Researcher: The target is the Roadblock/LAMTOR2 domain-containing protein from Thermaceae, and the binder is a nanobody.
Target sequence: MDIEQQVLEALSSYVSRGAALNLLQRAIKAGGRPPLSPEDWARVIEGPLMRELTQVLPVRGVLPPFKAILAKLRSSPTPPPAPVPSPDEEPEAPPPLEQIPLSDPVARQGLVQNLARLEGVVGVILETPYGREVRAPGLGPEFARMVGTAHRLIVTRGSYSMFYTVLESAQLLIRPMRVGWIAVLARGEANLGALMYRLRYIEGLQEVEHPS
Starting nanobody: EVQLLESGGGLVQAGDSLRLSCAASGRKLDPYVFGWFRQAPGKEREFVAAIVWRGGVTYYADSVKGRFTISRDNAKNTVYLQMNSLKPEDTAIYYCAAGLIGDFSLIPSEEAYDYWGQGTQVTVSS

In silico complex, binder last:
Amino acid sequence: MDIEQQVLEALSSYVSRGAALNLLQRAIKAGGRPPLSPEDWARVIEGPLMRELTQVLPVRGVLPPFKAILAKLRSSPTPPPAPVPSPDEEPEAPPPLEQIPLSDPVARQGLVQNLARLEGVVGVILETPYGREVRAPGLGPEFARMVGTAHRLIVTRGSYSMFYTVLESAQLLIRPMRVGWIAVLARGEANLGALMYRLRYIEGLQEVEHPS
Amino acid sequence: EVQLLESGGGLVQAGDSLRLSCAASGRKLDPYVFGWFRQAPGKEREFVAAIVWRGGVTYYADSVKGRFTISRDNAKNTVYLQMNSLKPEDTAIYYCAAGLIGDFSLIPSEEAYDYWGQGTQVTVSS
Repeated sequence: MDIEQQVLEALSSYVSRGAALNLLQRAIKAGGRPPLSPEDWARVIEGPLMRELTQVLPVRGVLPPFKAILAKLRSSPTPPPAPVPSPDEEPEAPPPLEQIPLSDPVARQGLVQNLARLEGVVGVILETPYGREVRAPGLGPEFARMVGTAHRLIVTRGSYSMFYTVLESAQLLIRPMRVGWIAVLARGEANLGALMYRLRYIEGLQEVEHPS
Repeated sequence: EVQLLESGGGLVQAGDSLRLSCAASGRKLDPYVFGWFRQAPGKEREFVAAIVWRGGVTYYADSVKGRFTISRDNAKNTVYLQMNSLKPEDTAIYYCAAGLIGDFSLIPSEEAYDYWGQGTQVTVSS
């Protein structure tokens, strides 16, 4: 079994097979070149693959099946140095945190409309205590309920930063906020990294407390 | 884990007021929604009111709107139900509940709540 299949099998323990393929392709692209050597694969696994995975799962560090793969790669006679980023890369500054006044229905609708205009997006759901905004032509209210159930099940197990899965021919992202969540449904060819990046820097303003 | 303890029930006359308390202990309460449910004799348990701990958004059943007020005291980790203009039909066992909710339209549903108190009896005589 080649290294790529071993990595896909390990990812499939945590996400669907389709999601595993997309995450791996994203991680390989982020590495800048196809991984051809055991050292290339070790670099991809420890860096961009784990970064992609931590965006969708509440995990820290290199997970056990990937540790096993890394151990096999490192039993080679060439001792690898610490991973080094591509020489032409500089870290991009993060965009400003987008603060959304969730109690304002115009702000909620504007956010959902802006996300729905992104390339490949076919549905957006914003769930807040102040109201639900849905822009998902052709999807019924049961889909939003299913996503809310998924969010509840995930968050019951612990906090998470983002959840990713593949649904037949579409990609689903769920991003929790301090209260509520955002979900994006996109075509399978949509740029997952761009969508994850866009969602990461959104935060809700909701700080009106009721008098006791 | 969240533990809930209700208090403040009792026997009152129609038109009286009563305040129920639900003391919450355990984990940080910020991500939880807290609800009050009631079960009258011979009836199914029904939703009364709820409050989202963070931000304090409230929900009420139509039968209690304008008469009942749900609130919280962040310092005491306590949820209150102020019940005014009580009627005989408000007679029930009142339960406090807490849950992590992914679909806020489910707030009136018992299945949305993971932790329940023992209940406190409220009896309203005519």
Every structure here is a model, and every binding effect is a computed score of that modelled interface, not a measurement.

Researcher: The first candidate is R54H/G102K. What verdict would you give it for binding the target?

Modeller: Unfavourable; predicted binding goes down, so the starting design remains the running best. Counting straight along the nanobody chain, R54 sits in CDR2 and G102 in CDR3. In the starting model, R54 lies against the target's R178, V179 and Q206, despite carrying the same charge as R178. G102 has no side chain to offer, but its backbone hydrogen-bonds to the target's W181. With both mutations in place, the model gives no trustworthy placement for either new residue. The two changes came together, so the loss can't be assigned to one of them.

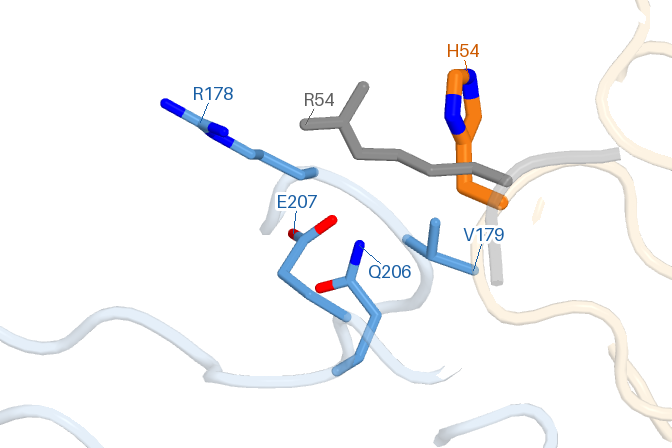
R54H, with the old arginine in gray, the new histidine in orange and the target's R178, V179, Q206 and E207 in blue, the variant being laid onto the earlier design's pose. In every panel, a dashed line is a polar contact in that particular model; the text follows the consensus of the predictions, so the two can differ.

Researcher: Next, D103Y, in CDR3. Is binding lost?

Modeller: Yes, predicted binding declines, and the starting design stays in front. D103 forms a salt bridge with the target's R132, though the target's E127, also negative, is close by. Tyrosine has no negative charge with which to replace that salt bridge, which probably contributes to the loss. Its own position in the model is too uncertain to read any new contacts from.

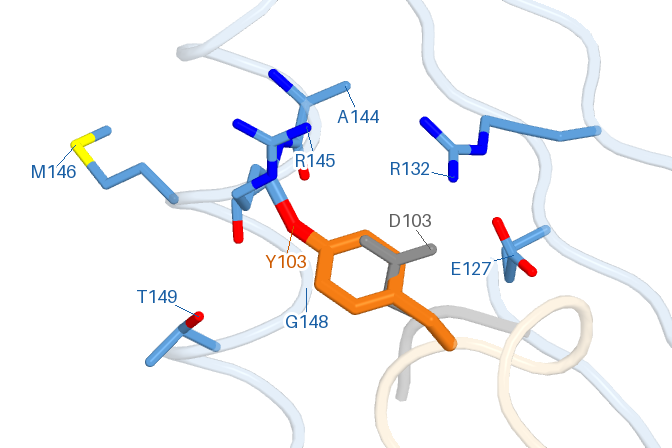
D103Y, shown with the target's E127, R132, A144, R145, M146, G148 and T149.

Researcher: Then T58S/Y113E, one mutation in CDR2 and one in CDR3. What is the expected outcome relative to the running best?

Modeller: Likely impaired, by the prediction, so nothing carries forward. T58 has no lasting contact with the target to begin with, and Y113 only grazes the target's R152. Glutamate might look attractive beside an arginine, since their charges are opposite, but the model doesn't place E113 or S58 reliably. The old contacts are too thin to explain the result, and the pair can't be separated.

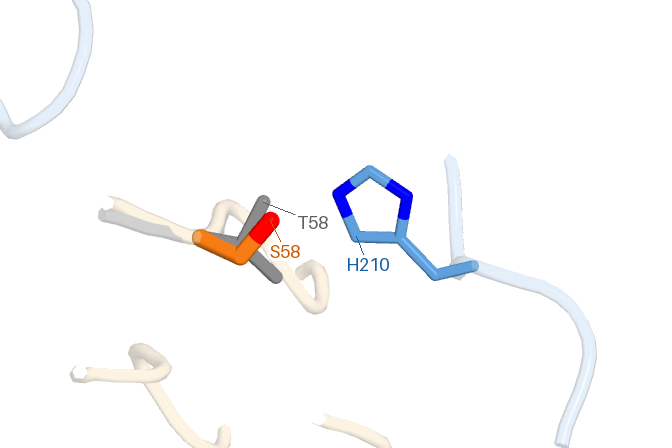
T58S, laid onto the earlier design's pose, with the target's H210.

Researcher: The next candidate is G55D/G102F, which puts an acid in CDR2 and an aromatic ring in CDR3. Gain, loss or neutral?

Modeller: Loss, as predicted, and the starting design is still the running best. G55 lightly touches the target's Q206, V208 and E209, while G102 makes the backbone hydrogen bond to W181. Neither D55 nor F102 settles into a dependable position. An acid near the target's E209 could be repelled, but with F102 present too, that remains only a possibility.

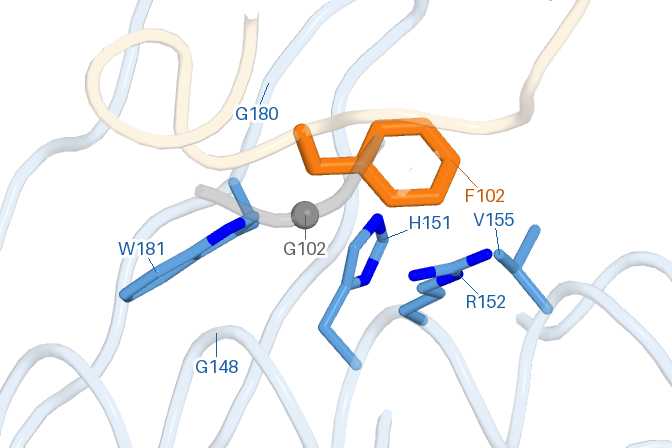
G102F, laid onto the earlier design's pose, with the target's G148, H151, R152, V155, G180 and W181.

Researcher: Y113W, alone this time. Does it leave binding intact?

Modeller: No, it is predicted to impair binding, and the running best is unchanged. Y113, near the end of CDR3, has only a slight contact with the target's R152. Tryptophan keeps the aromatic character but is bulkier, so size may be the difficulty. The model is not sure where W113 goes, which leaves that reason tentative.

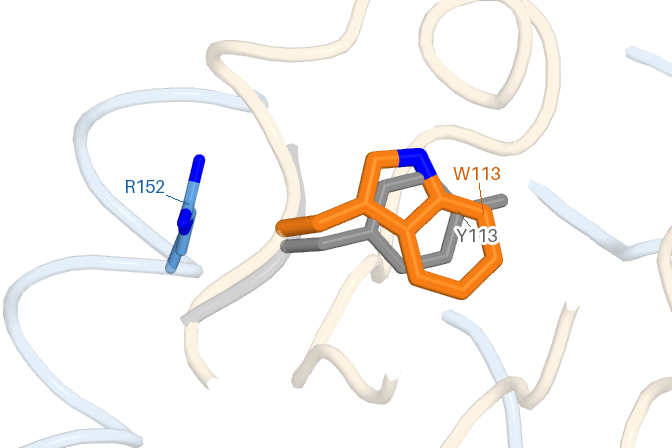
Y113W, laid onto the earlier design's pose, with the target's R152.

Researcher: G102N tests a small polar side chain at the CDR3 glycine. What verdict would you give it?

Modeller: Unfavourable; predicted binding goes down, and the starting design is kept. This is a single mutation, so the loss belongs to position 102. The glycine's contact is made by its backbone, to the target's W181, so a side chain isn't needed for it. Adding even a modest one may crowd this spot, although N102 has no clear placement that would confirm it.

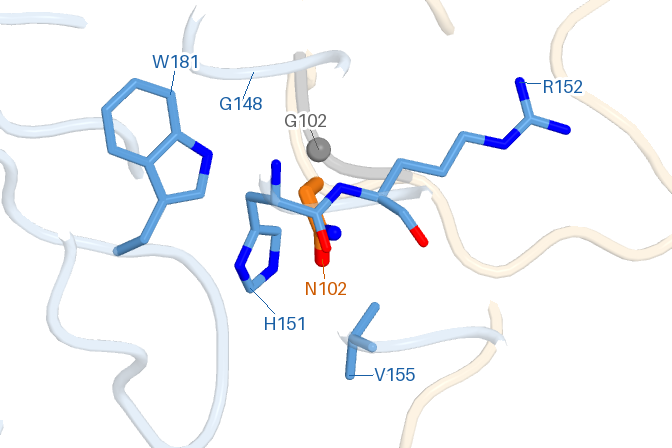
G102N, laid onto the earlier design's pose, with the target's G148, H151, R152, V155 and W181.

Researcher: Now G55A/I107V: a methyl group added in CDR2 and a slightly smaller aliphatic residue in CDR3. Is binding lost?

Modeller: No, it's gained, according to the prediction, and both mutations carry forward in a new running best. A55 still makes only light contact, now with the target's Q206, E207 and V208. Residue 107 has no stable target contact before or after. Elsewhere, the binder's D103 picks up a salt bridge with the target's R145. That extra charge pairing may help, but the model doesn't show which mutation, if either, brings it about.

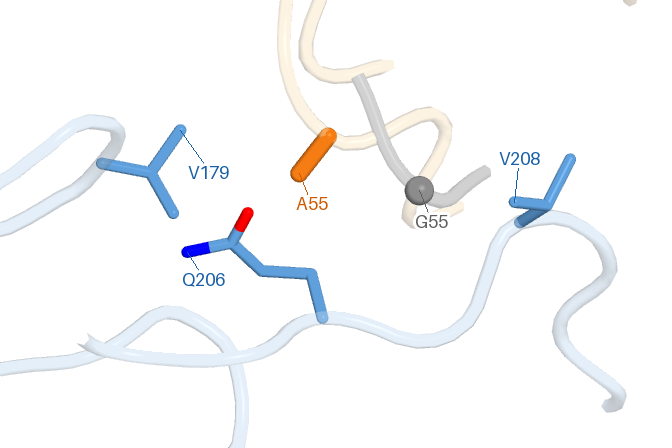
G55A, shown with the target's V179, Q206 and V208.

Researcher: On that background, L100Y/F104Y changes two CDR3 residues to tyrosine. What is the expected outcome relative to the running best?

Modeller: Likely impaired, by the prediction, so both mutations are dropped. Yet the listed contacts barely change. Residue 100 still hydrogen-bonds through its backbone to the target's R152 and lies against V155. Residue 104 keeps its backbone hydrogen bond to E127 and its packing against E127, T128 and P129. The contacts therefore don't explain the loss, and this candidate alone can't say which tyrosine is responsible.

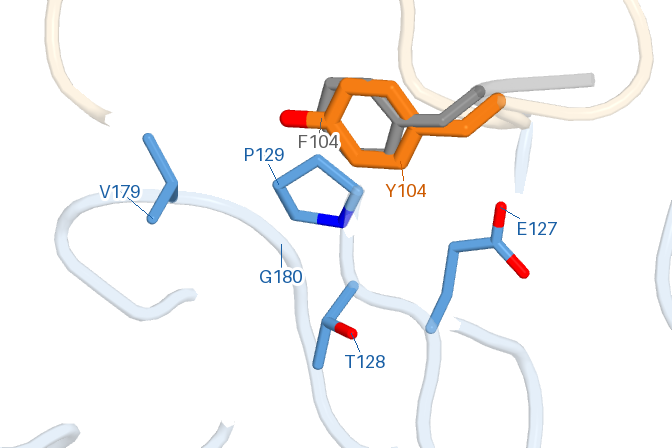
F104Y, shown with the target's E127, T128, P129, V179 and G180.

Researcher: L100I keeps residue 100 aliphatic but changes its shape. Gain, loss or neutral?

Modeller: Gain, as predicted, and I100 joins the running best. L100 packed against the target's V155 and used its backbone to hydrogen-bond to R152. I100 is no longer credited with that hydrogen bond, but it packs against R152, V155 and T156. The binder's P31, in CDR1, also comes to rest on V155. Broader nonpolar contact is a reasonable explanation for the improvement.

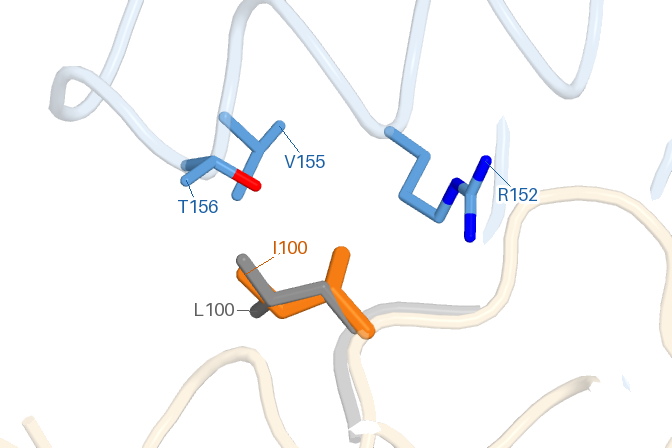
L100I, shown with the target's R152, V155 and T156.

Researcher: P31L follows, at that CDR1 position. Does it leave binding intact?

Modeller: Yes, and it improves it, by the prediction; L31 carries forward. The local contacts wouldn't suggest this, because P31 packed against the target's V155 and L31 only skims it. Away from the mutation, the side chain of R54 gains a hydrogen bond to the backbone of the target's R178. That may contribute, but the link to residue 31 is unclear.

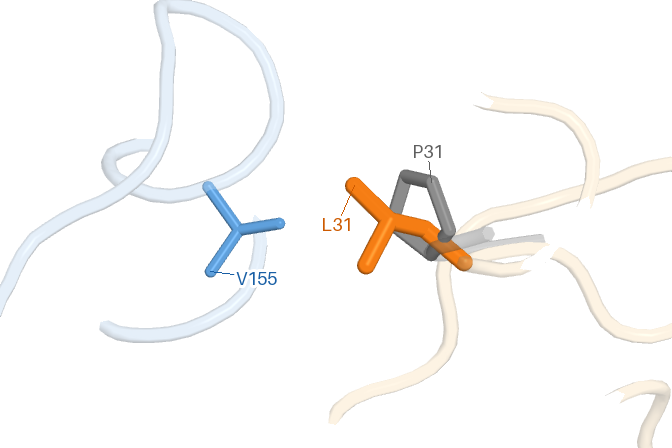
P31L, shown with the target's V155.

Researcher: F104V replaces the CDR3 aromatic with a small aliphatic residue. What verdict would you give it?

Modeller: Strongly unfavourable; predicted binding falls a long way, and F104 is retained. V104 keeps the backbone hydrogen bond to the target's E127 and some packing there, but the contacts with T128 and P129 disappear. The likely reason is size: valine is too small to cover what phenylalanine covers.

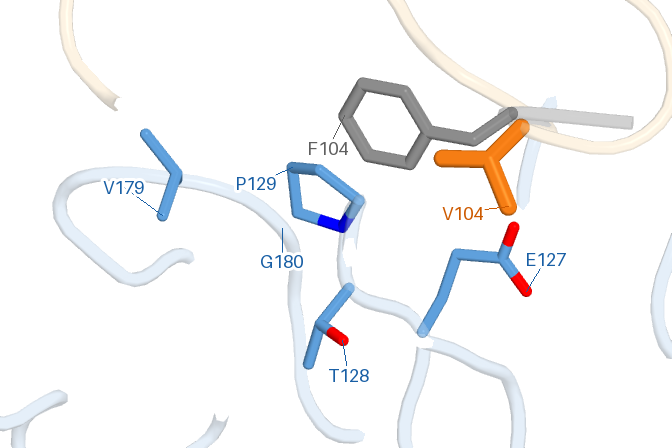
F104V, shown with the target's E127, T128, P129, V179 and G180.

Researcher: V52S makes a CDR2 residue smaller and polar. Is binding lost?

Modeller: Yes, predicted binding declines, so V52 stays. Both V52 and S52 lie against the target's P129, and in the variant A55 also reaches P129 and Y130. Those added contacts don't rescue the prediction. Serine's polar hydroxyl is probably a poorer match for proline than valine's nonpolar side chain.

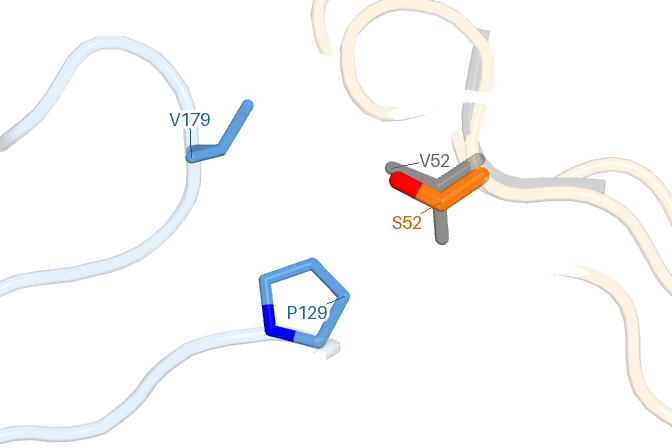
V52S, shown with the target's P129 and V179.

Researcher: D103E keeps the negative charge in CDR3 but lengthens the side chain. What is the expected outcome relative to the running best?

Modeller: Likely impaired, and by a large margin in the prediction; D103 remains. In the running best, D103 pairs with the target's R132 while sitting near the like-charged E127. Glutamate has the same charge, so charge alone evidently isn't enough, and its extra length may be what this site tolerates badly. E103 has no reliable modelled position, so the lost detail can't be traced.

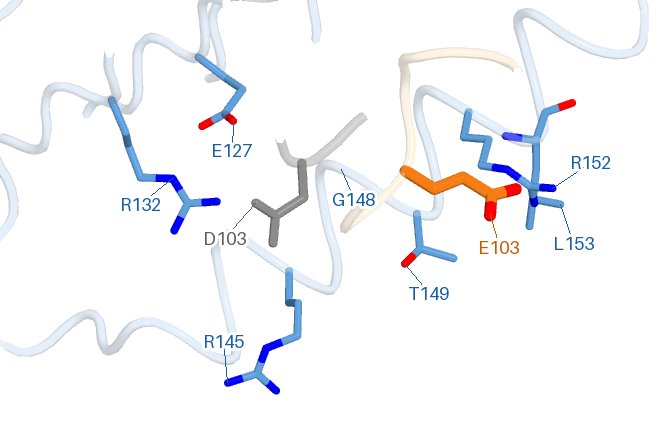
D103E, laid onto the earlier design's pose, with the target's E127, R132, R145, G148, T149, R152 and L153.

Researcher: G102Q brings a longer polar side chain to the CDR3 glycine. Gain, loss or neutral?

Modeller: Loss, and a large one as predicted, so G102 stays. Here the new residue is clearly placed. Q102 keeps the backbone hydrogen bond to the target's W181, adds a hydrogen bond to H151, and packs against H151 and R152. Meanwhile, the binder's I100 loses its packing against R152. The added bulk may disturb neighbouring contacts, and more contacts at one residue don't guarantee a better interface.

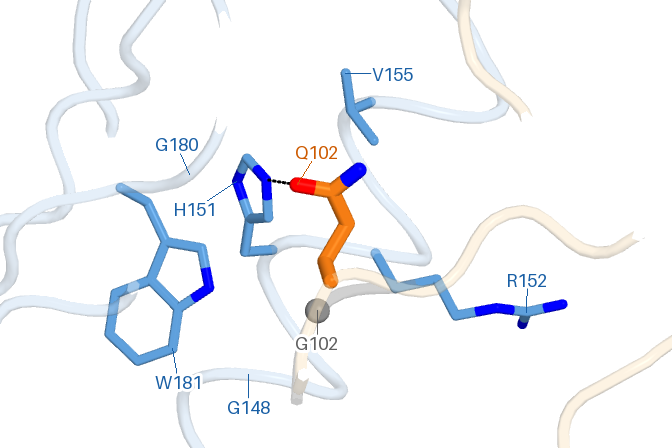
G102Q, shown with the target's G148, H151, R152, V155, G180 and W181.

Researcher: F104Y, now without a change at residue 100. Does it leave binding intact?

Modeller: Yes, essentially untouched in the prediction, but with no gain the running best keeps F104. Y104 retains the backbone hydrogen bond to the target's E127 and the packing against E127, T128 and P129. Keeping the aromatic ring plausibly preserves the fit. This also casts suspicion on L100Y in the earlier double mutant, though the backgrounds differ.

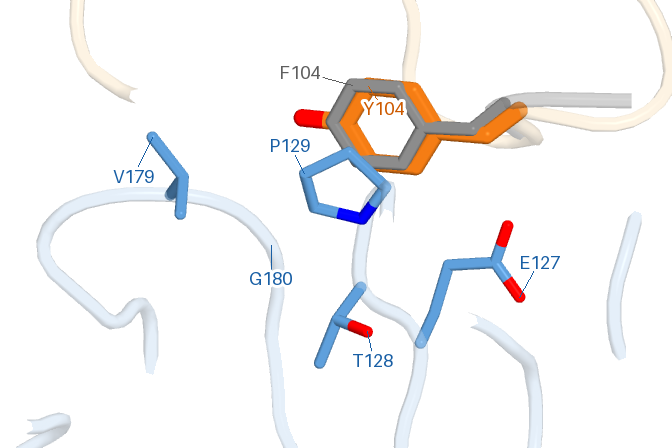
F104Y, shown with the target's E127, T128, P129, V179 and G180.

Researcher: Which design finishes as the overall best?

Modeller: The one carrying P31L/G55A/L100I/I107V. It is predicted to be far better than the starting design, with moderate confidence in its modelled interface.
Final nanobody: EVQLLESGGGLVQAGDSLRLSCAASGRKLDLYVFGWFRQAPGKEREFVAAIVWRAGVTYYADSVKGRFTISRDNAKNTVYLQMNSLKPEDTAIYYCAAGIIGDFSLVPSEEAYDYWGQGTQVTVSS

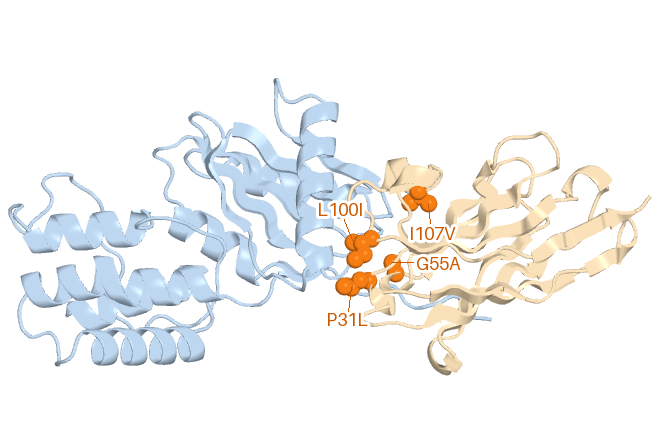
The whole final complex, with the target in pale blue, the binder in pale orange and the side chains that differ from the start as orange spheres.

Researcher: So what does this target want from a binder?

Modeller: The predictions favor a CDR3 with four well-matched positions. Residue 100 should be aliphatic, with isoleucine preferred to leucine, to pack around the target's R152, V155 and T156; tyrosine there is suspect. Residue 102 should stay glycine: asparagine and glutamine each fail alone, and lysine and phenylalanine fail in pairs. Residue 103 should be aspartate, facing R132, since neither uncharged tyrosine nor longer glutamate is accepted. Residue 104 needs a large aromatic against E127, T128 and P129; phenylalanine and tyrosine score alike, while valine is much too small.

In CDR2, a nonpolar residue at 52 suits P129 better than serine. Alanine at 55 and valine at 107 arrive together in an improved design, so neither has proven value alone. Leucine at 31 is favored, for reasons the contacts leave open. At 113, tryptophan is best avoided, and glutamate is doubtful because it was tried only alongside T58S.

R54, V57, Y59, R72 and D114 also contact the target in the final model. Of these, only R54 was varied, and only together with G102K, so keeping them is a cautious choice, not a tested rule.